Researcher: The target is the archaeal 50S ribosomal protein L38e: MEVEIKEVNIMPEEITDVEKFLEIAKTRASECRIKKSGEHVKIKLRTPSKLYTLKTDSAHAEEILKQIEIEHIEM

The starting nanobody, numbered sequentially along its chain, is: DVQLQESGGGLVQAGGSLRLSCAASGSSVSTGLYGWWRQAPGKEREFVARIGSRGITVLADSVKGRFTISIDSAENTLALQMNRLKPEDTAVYYCFADTNGDYWGQGTQVTVSS

Co-folded model of the target and the binder:
């Protein structure tokens, strides 16, 4: 049974520390995705091993996204 | 397990160039995120550059315009081209992989003399 072949990016993690989130975006993330739901915005960073999510409002999301260099993909 | 082996470090005068190489085994350089970090004496390890799937690169602000990161899928290697080197670039340089876990090389010393 080859378990390791099937385990990619399966450990989601919610992050509230914006500075740590931006560090992950710069040093580890291959994708940045944005999901808007009413007043809430989820910014998702995918790394090879994990998915990181920061949940915020539209105004704070805009400020955070300005500091993320990789392409922003709206969902 | 992923194994990483750095090479190409050494002593160089300010303004010079070096090319670091990192040989990877146990994972393809094209399927994960690979990069370089460095650590100067008395300082914390700091990010230098990374390259992910689809070839997307990010460099630290302090090295943009001077350093270039690349991969060679055929040789399964990662490279860091370092140009216009400064004494502040003096550090041990570590190859890094984020695949199904974190993997680090043993490091290669880069010393830039003024």
């Amino acid at each position: 049974m080859e378990v390791e072949i099937k385990e990619v990016n399966i450990m989601p993690e919610e992050i509230t520390d914006v500075e740590k989130f931006l560090e992950i975006a710069k040093t580890r993330a291959s994708e940045c995705r944005i999901k808007k739901s009413g007043e809430h915005v989820k910014i998702k960073l995918r790394t090879p091993s994990k998915l990181y999510t920061l949940k915020t409002d539209s105004a704070h999301a805009e400020e955070i996204l300005k500091q993320i260099e990789i392409e922003h993909i709206e969902m | 397990d992923v194994q990483l082996q750095e090479s190409g470090g050494g002593l160089v005068q300010a303004g010079g160039s070096l090319r670091l190489s990192c040989a990877a085994s146990g994972s393809s350089v094209s399927t994960g995120l690979y990069g370089w970090w460095r650590q100067a004496p008395g300082k914390e390890r700091e990010f230098v550059a990374r390259i992910g799937s689809r070839g997307i690169t990010v460099l630290a602000d302090s090295v943009k315009g001077r350093f270039t990161i690349s991969i060679d899928s055929a040789e399964n290697t990662l490279a860091l081209q370092m140009n216009r080197l400064k004494p502040e670039d003096t550090a041990v340089y570590y190859c890094f992989a984020d695949t199904n876990g974190d993997y680090w090389g043993q490091g290669t010393q880069v010393t830039v003399s003024s």

Modeller: All structures and binding outcomes here are predictions from modelled complexes, not measurements.

Researcher: What does R50->A + F96->Q + T99->F do to the starting design?

Modeller: It is predicted to weaken binding greatly, leaving no reliable pose. The binder's R50, in CDR2, hydrogen-bonds to the backbone of target A25, K26 and A29, which alanine's side chain cannot do. In CDR3, F96 rests against target R28, while T99 only grazes the target. Any of the mutations could contribute.

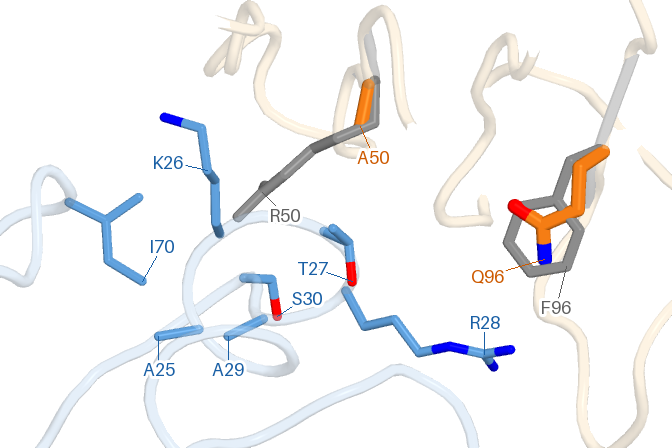
R50->A + F96->Q on the earlier pose near target A25 to S30, with old side chains gray, new ones orange and target residues blue. Throughout, dashed lines are the polar contacts of just the one model drawn; the discussion ignores those that don't recur across predictions.

Researcher: And R54->K + F96->Q + D102->Q?

Modeller: A large predicted loss, again with no dependable placement. The binder's R54 has no steady contact to lose, but F96 and D102 both engage target R28. Removing both the ring and the salt bridge plausibly undermines the hold on that arginine.

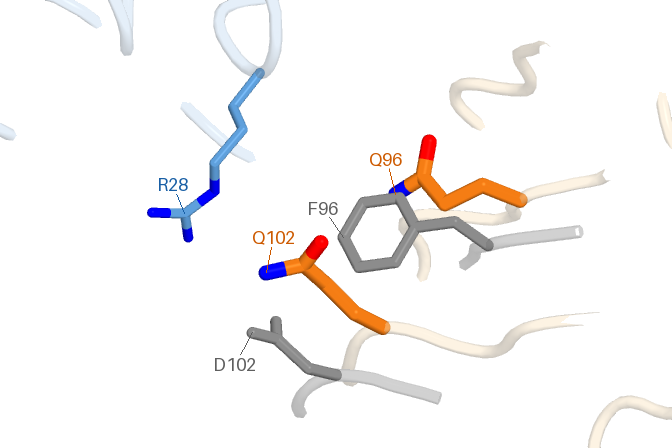
D102->Q + F96->Q beside target R28.

Researcher: What about G52->D + D102->E?

Modeller: The modelled interaction gets stronger, making this the running best. The longer glutamate keeps the salt bridge to target R28, adds one to target K50 and hydrogen-bonds to target Y52. The binder's D52 makes no steady contact. Reach may explain the gain, but the mutations come together and the pose shifts.

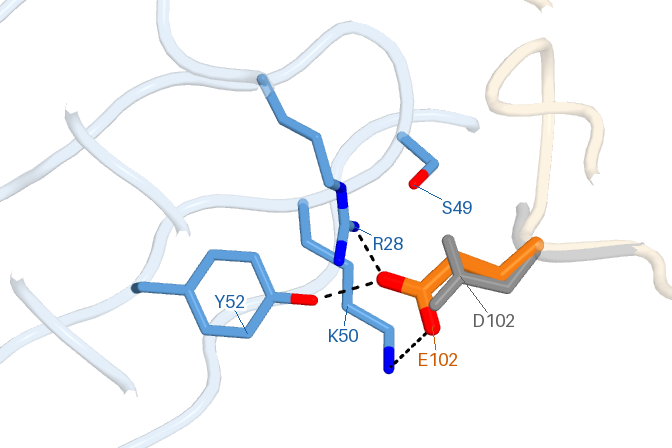
D102->E with target R28, S49, K50 and Y52, the old binder overlaid on the new pose.

Researcher: With those carried forward, how does L33->I + G101->S fare?

Modeller: It scores below the running best. In CDR1, L33 touches target R28, and isoleucine adds A29, S30 and P48, while position 101 still just skims target S49. The pose moves, trading contacts elsewhere, including the hydrogen bond from binder D98 to target T47. Touching more residues need not mean a better fit.

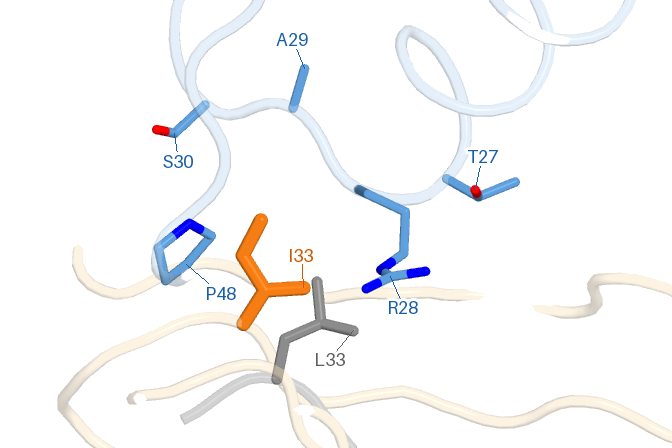
L33->I among target R28, A29, S30 and P48.

Researcher: What happens with V58->I + N100->R?

Modeller: This is predicted to be advantageous and becomes the running best. In CDR2, valine only brushes target K26, whereas the larger isoleucine lies against K26 and E69. The pose shifts, restoring contacts of binder L33, W37 and F47 with target P48, T27 and K26, respectively. R100 sits near the like-charged target K6, so better packing seems the likelier cause, though neither mutation is isolated.

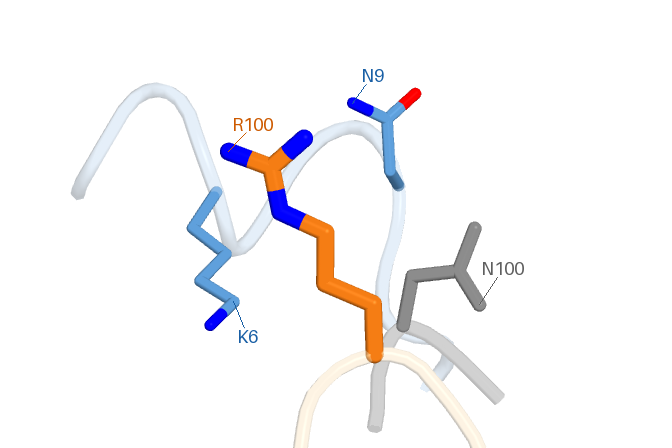
N100->R near target K6 and N9.

Researcher: From there, R54->A + D98->L?

Modeller: Predicted binding falls sharply, and the nanobody finds no convincing position. In the running best, R54 hydrogen-bonds to the backbone of target S30. D98, in CDR3, forms a salt bridge with target R28, touches P48 and hydrogen-bonds to S49. Neither replacement can supply those polar interactions.

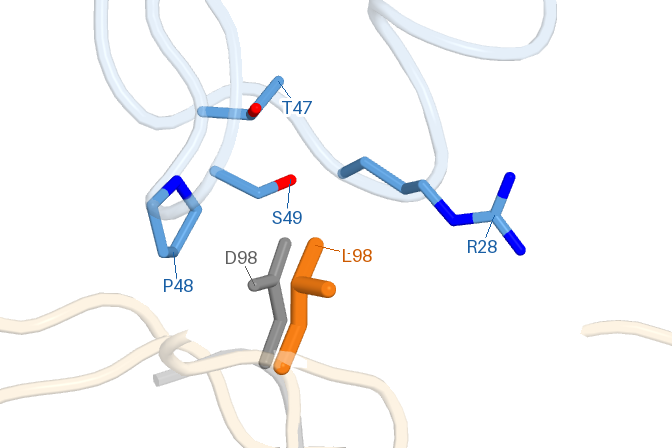
D98->L beside target R28, T47, P48 and S49.

Researcher: How about R50->T + F96->L?

Modeller: It is predicted to be very damaging, with the pose left uncertain. Threonine is probably too short to replace arginine's bonds to the target backbone around the end of the A25 to R28 helical stretch. Leucine stays hydrophobic but lacks phenylalanine's flat face for target R28.

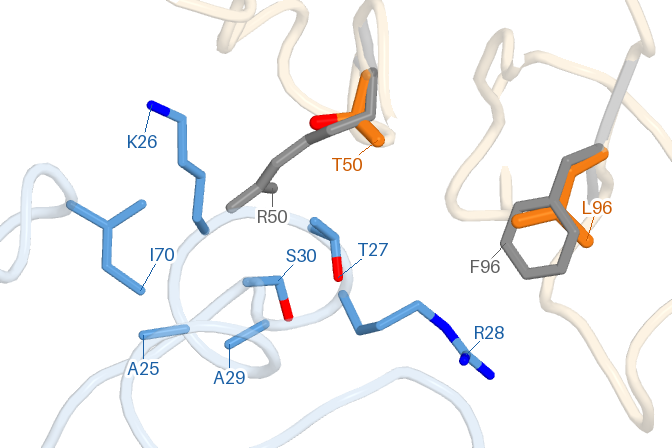
R50->T + F96->L on the earlier pose, near target A25 to S30.

Researcher: What comes of L33->F + D98->G + T99->S?

Modeller: It scores far below the running best. F33 keeps target R28 but exchanges P48 for S30, and S99, like threonine, is marginal. Glycine gives up D98's salt bridge to target R28 and hydrogen bond to S49. The pose shifts, and binder R50 loses target A25 and T27, so the damage may extend beyond the mutated sites.

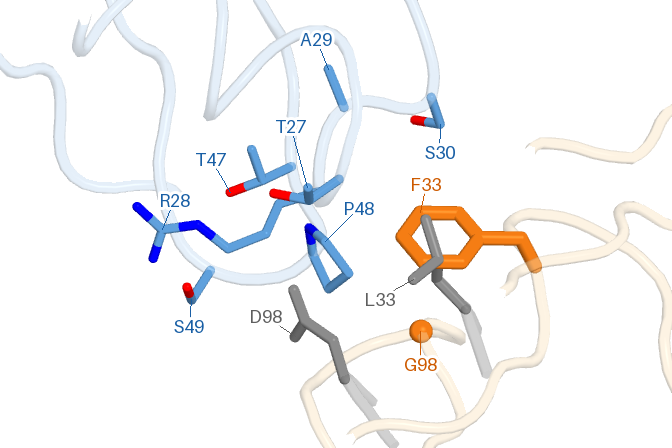
L33->F + D98->G around target R28, S30, P48 and S49.

Researcher: And G32->R + D98->N?

Modeller: The modelled interaction gets much weaker. Binder position 32 hardly reaches target P48 with either residue. Asparagine keeps aspartate's contacts with target P48 and S49 but loses the salt bridge to R28; binder F96 also leaves R28, and D52 leaves target S30. This suggests the charge at 98 matters, although R32 may contribute.

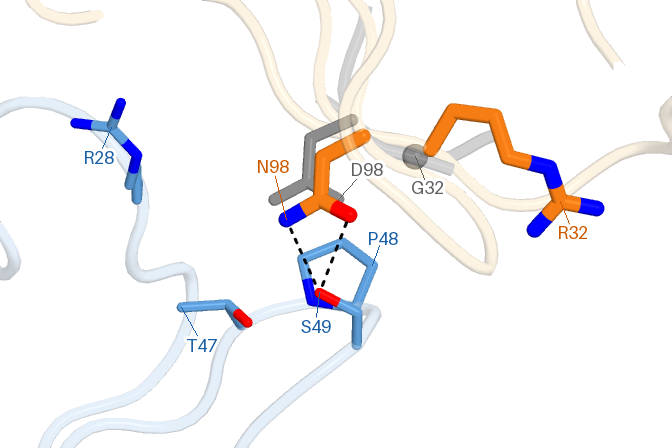
D98->N + G32->R near target R28, P48 and S49.

Researcher: What does G32->P + R50->F give?

Modeller: A steep predicted loss, without a trustworthy pose. Phenylalanine offers bulk but none of the hydrogen-bond donors that R50 presents to the target backbone. Proline may also constrain CDR1, where glycine allows flexibility.

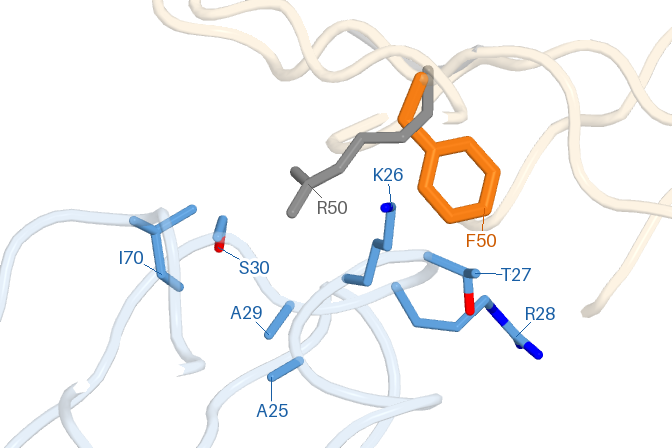
R50->F on the earlier pose, facing target A25 to S30.

Researcher: How does D98->Y + E102->M compare?

Modeller: It is predicted to weaken binding severely, and no clear arrangement emerges. Both binder acids form salt bridges with target R28 in the running best. These mutations remove that charge pairing, and tyrosine may crowd the target's T47 to S49 segment.

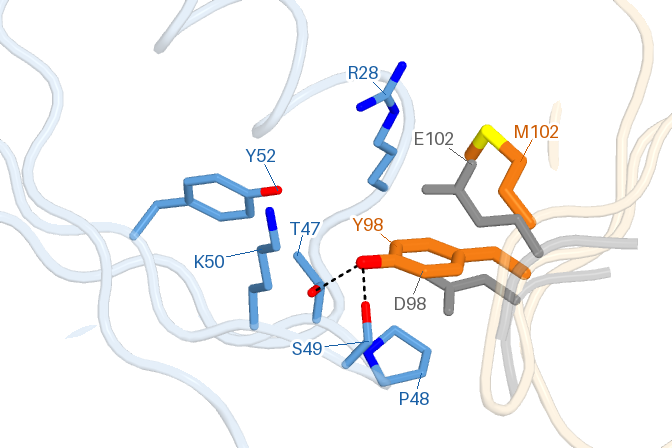
D98->Y + E102->M near target R28, P48, S49 and K50.

Researcher: What about I58->Y + R100->E?

Modeller: This scores well below the running best. Tyrosine keeps target K26 but loses E69. E100 removes the like-charge pairing with target K6, yet merely grazes S49. The pose shifts, and binder L33, W37 and F47 lose their contacts with target P48, T27 and K26. The ring may fit poorly, though the charge reversal could also be responsible.

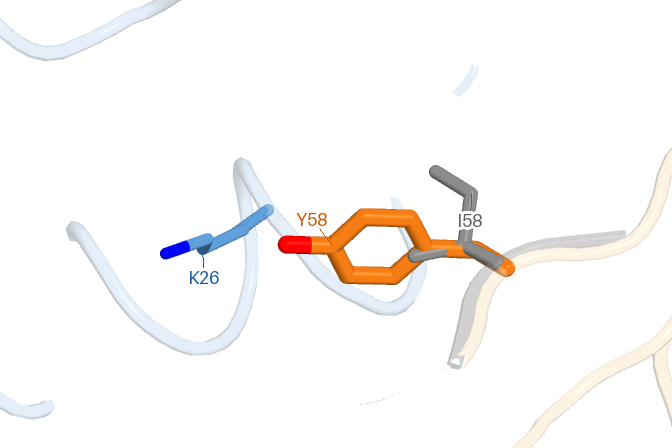
I58->Y beside target K26, the old binder overlaid on the new pose.

Researcher: And R50->L + F96->L + E102->T?

Modeller: The predicted loss is large, and the complex has no settled geometry. The binder gives up R50's bonds to the target backbone, along with both the ring and one acid contacting target R28. Their separate costs cannot be told apart.

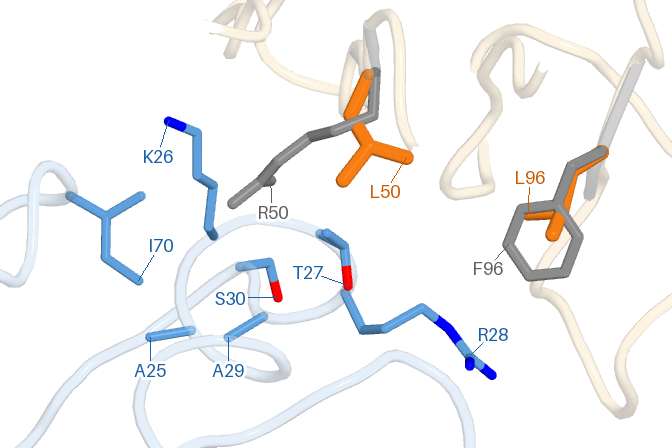
R50->L + F96->L on the earlier pose, beside target A25 to S30.

Researcher: What happens with D52->G + I58->V?

Modeller: These reversions are predicted to be highly damaging, with no credible pose. In the running best, D52 leans on target S30 and I58 on K26 and E69, and smaller residues would thin that packing. Yet the starting design has both G52 and V58, so contacts alone don't explain such a drop.

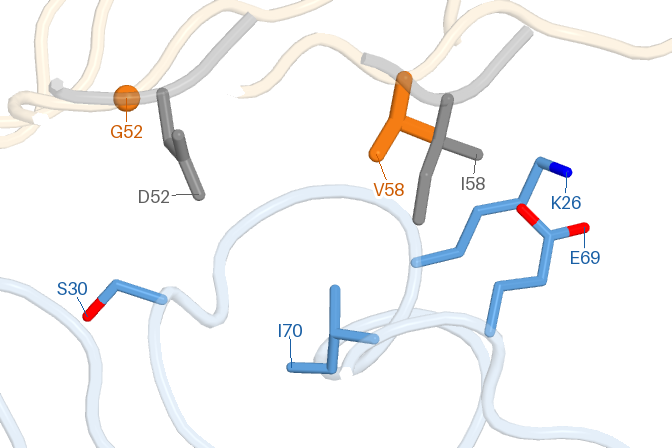
I58->V + D52->G near target K26, S30, E69 and I70.

Researcher: How does L33->E + L59->E + T99->Y do?

Modeller: The modelled interaction weakens drastically, and placement becomes unreliable. Binder L59 and T99 are peripheral, but L33 nestles against target R28 and P48. Glutamate might seem to suit the arginine, yet a charge there may disrupt nonpolar packing. The other mutations cannot be excluded.

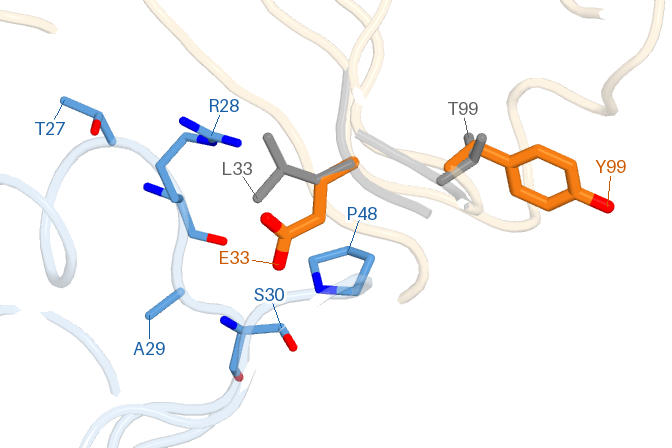
L33->E + T99->Y on the earlier pose, near target R28 and P48.

Researcher: What about L59->F + R100->Y + E102->L?

Modeller: It is predicted to strengthen binding and becomes the running best. F59, like leucine, scarcely touches target K26. Y100 ends the like-charge pairing with target K6 and just brushes S49. L102 loses the salt bridge to target R28 but still lies against it, while binder D98 gains hydrogen bonds to target T47 and the S49 backbone. Less repulsion and a better-seated D98 may explain the gain, but no single mutation can be credited.

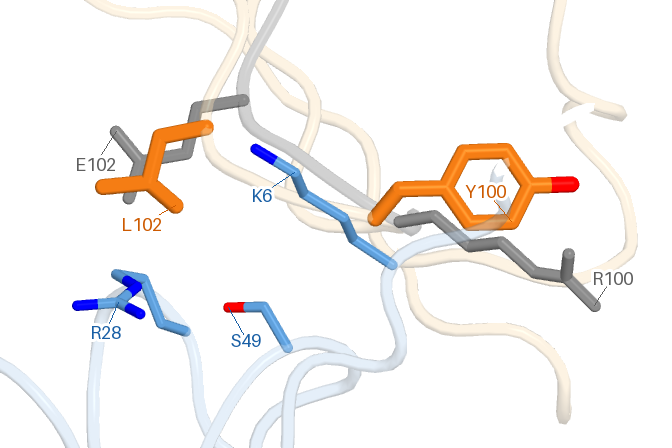
E102->L + R100->Y with target K6, R28 and S49.

Researcher: Which design is best overall?

Modeller: The one carrying G52->D + V58->I + L59->F + N100->Y + D102->L. It scores far above the start, with a confidently predicted interface.

Its sequence is: DVQLQESGGGLVQAGGSLRLSCAASGSSVSTGLYGWWRQAPGKEREFVARIDSRGITIFADSVKGRFTISIDSAENTLALQMNRLKPEDTAVYYCFADTYGLYWGQGTQVTVSS

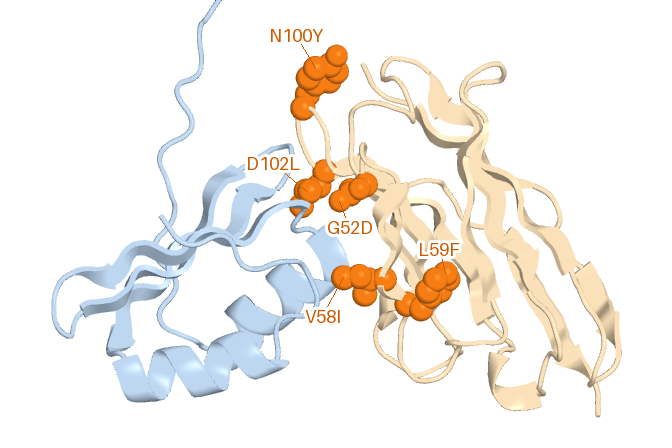
The whole final complex, target pale blue and binder pale orange, with side chains that differ from the start as orange spheres.

Researcher: What does this target want from a binder?

Modeller: The predictions favor surrounding target R28 with nonpolar side chains, the binder's L33, F96 and L102, plus an acid at 98 that also hydrogen-bonds to target T47 and S49. Position 102 need not be acidic when D98 remains.

They also favor arginine at binder position 50, bonding to the backbone of target A25, K26 and A29. Framework aromatics W37 and F47 cover target T27, and framework D61 pairs with target K26. Binder I58 fits against target K26, E69 and I70, while D52 and R54 meet S30.

The predictions argue against replacing R50, F96 or D98: every design that does so fares far worse, though always with other mutations present. With the same caveat, they discourage exchanging L33, putting tyrosine at 58, or shrinking 52 and 58 together.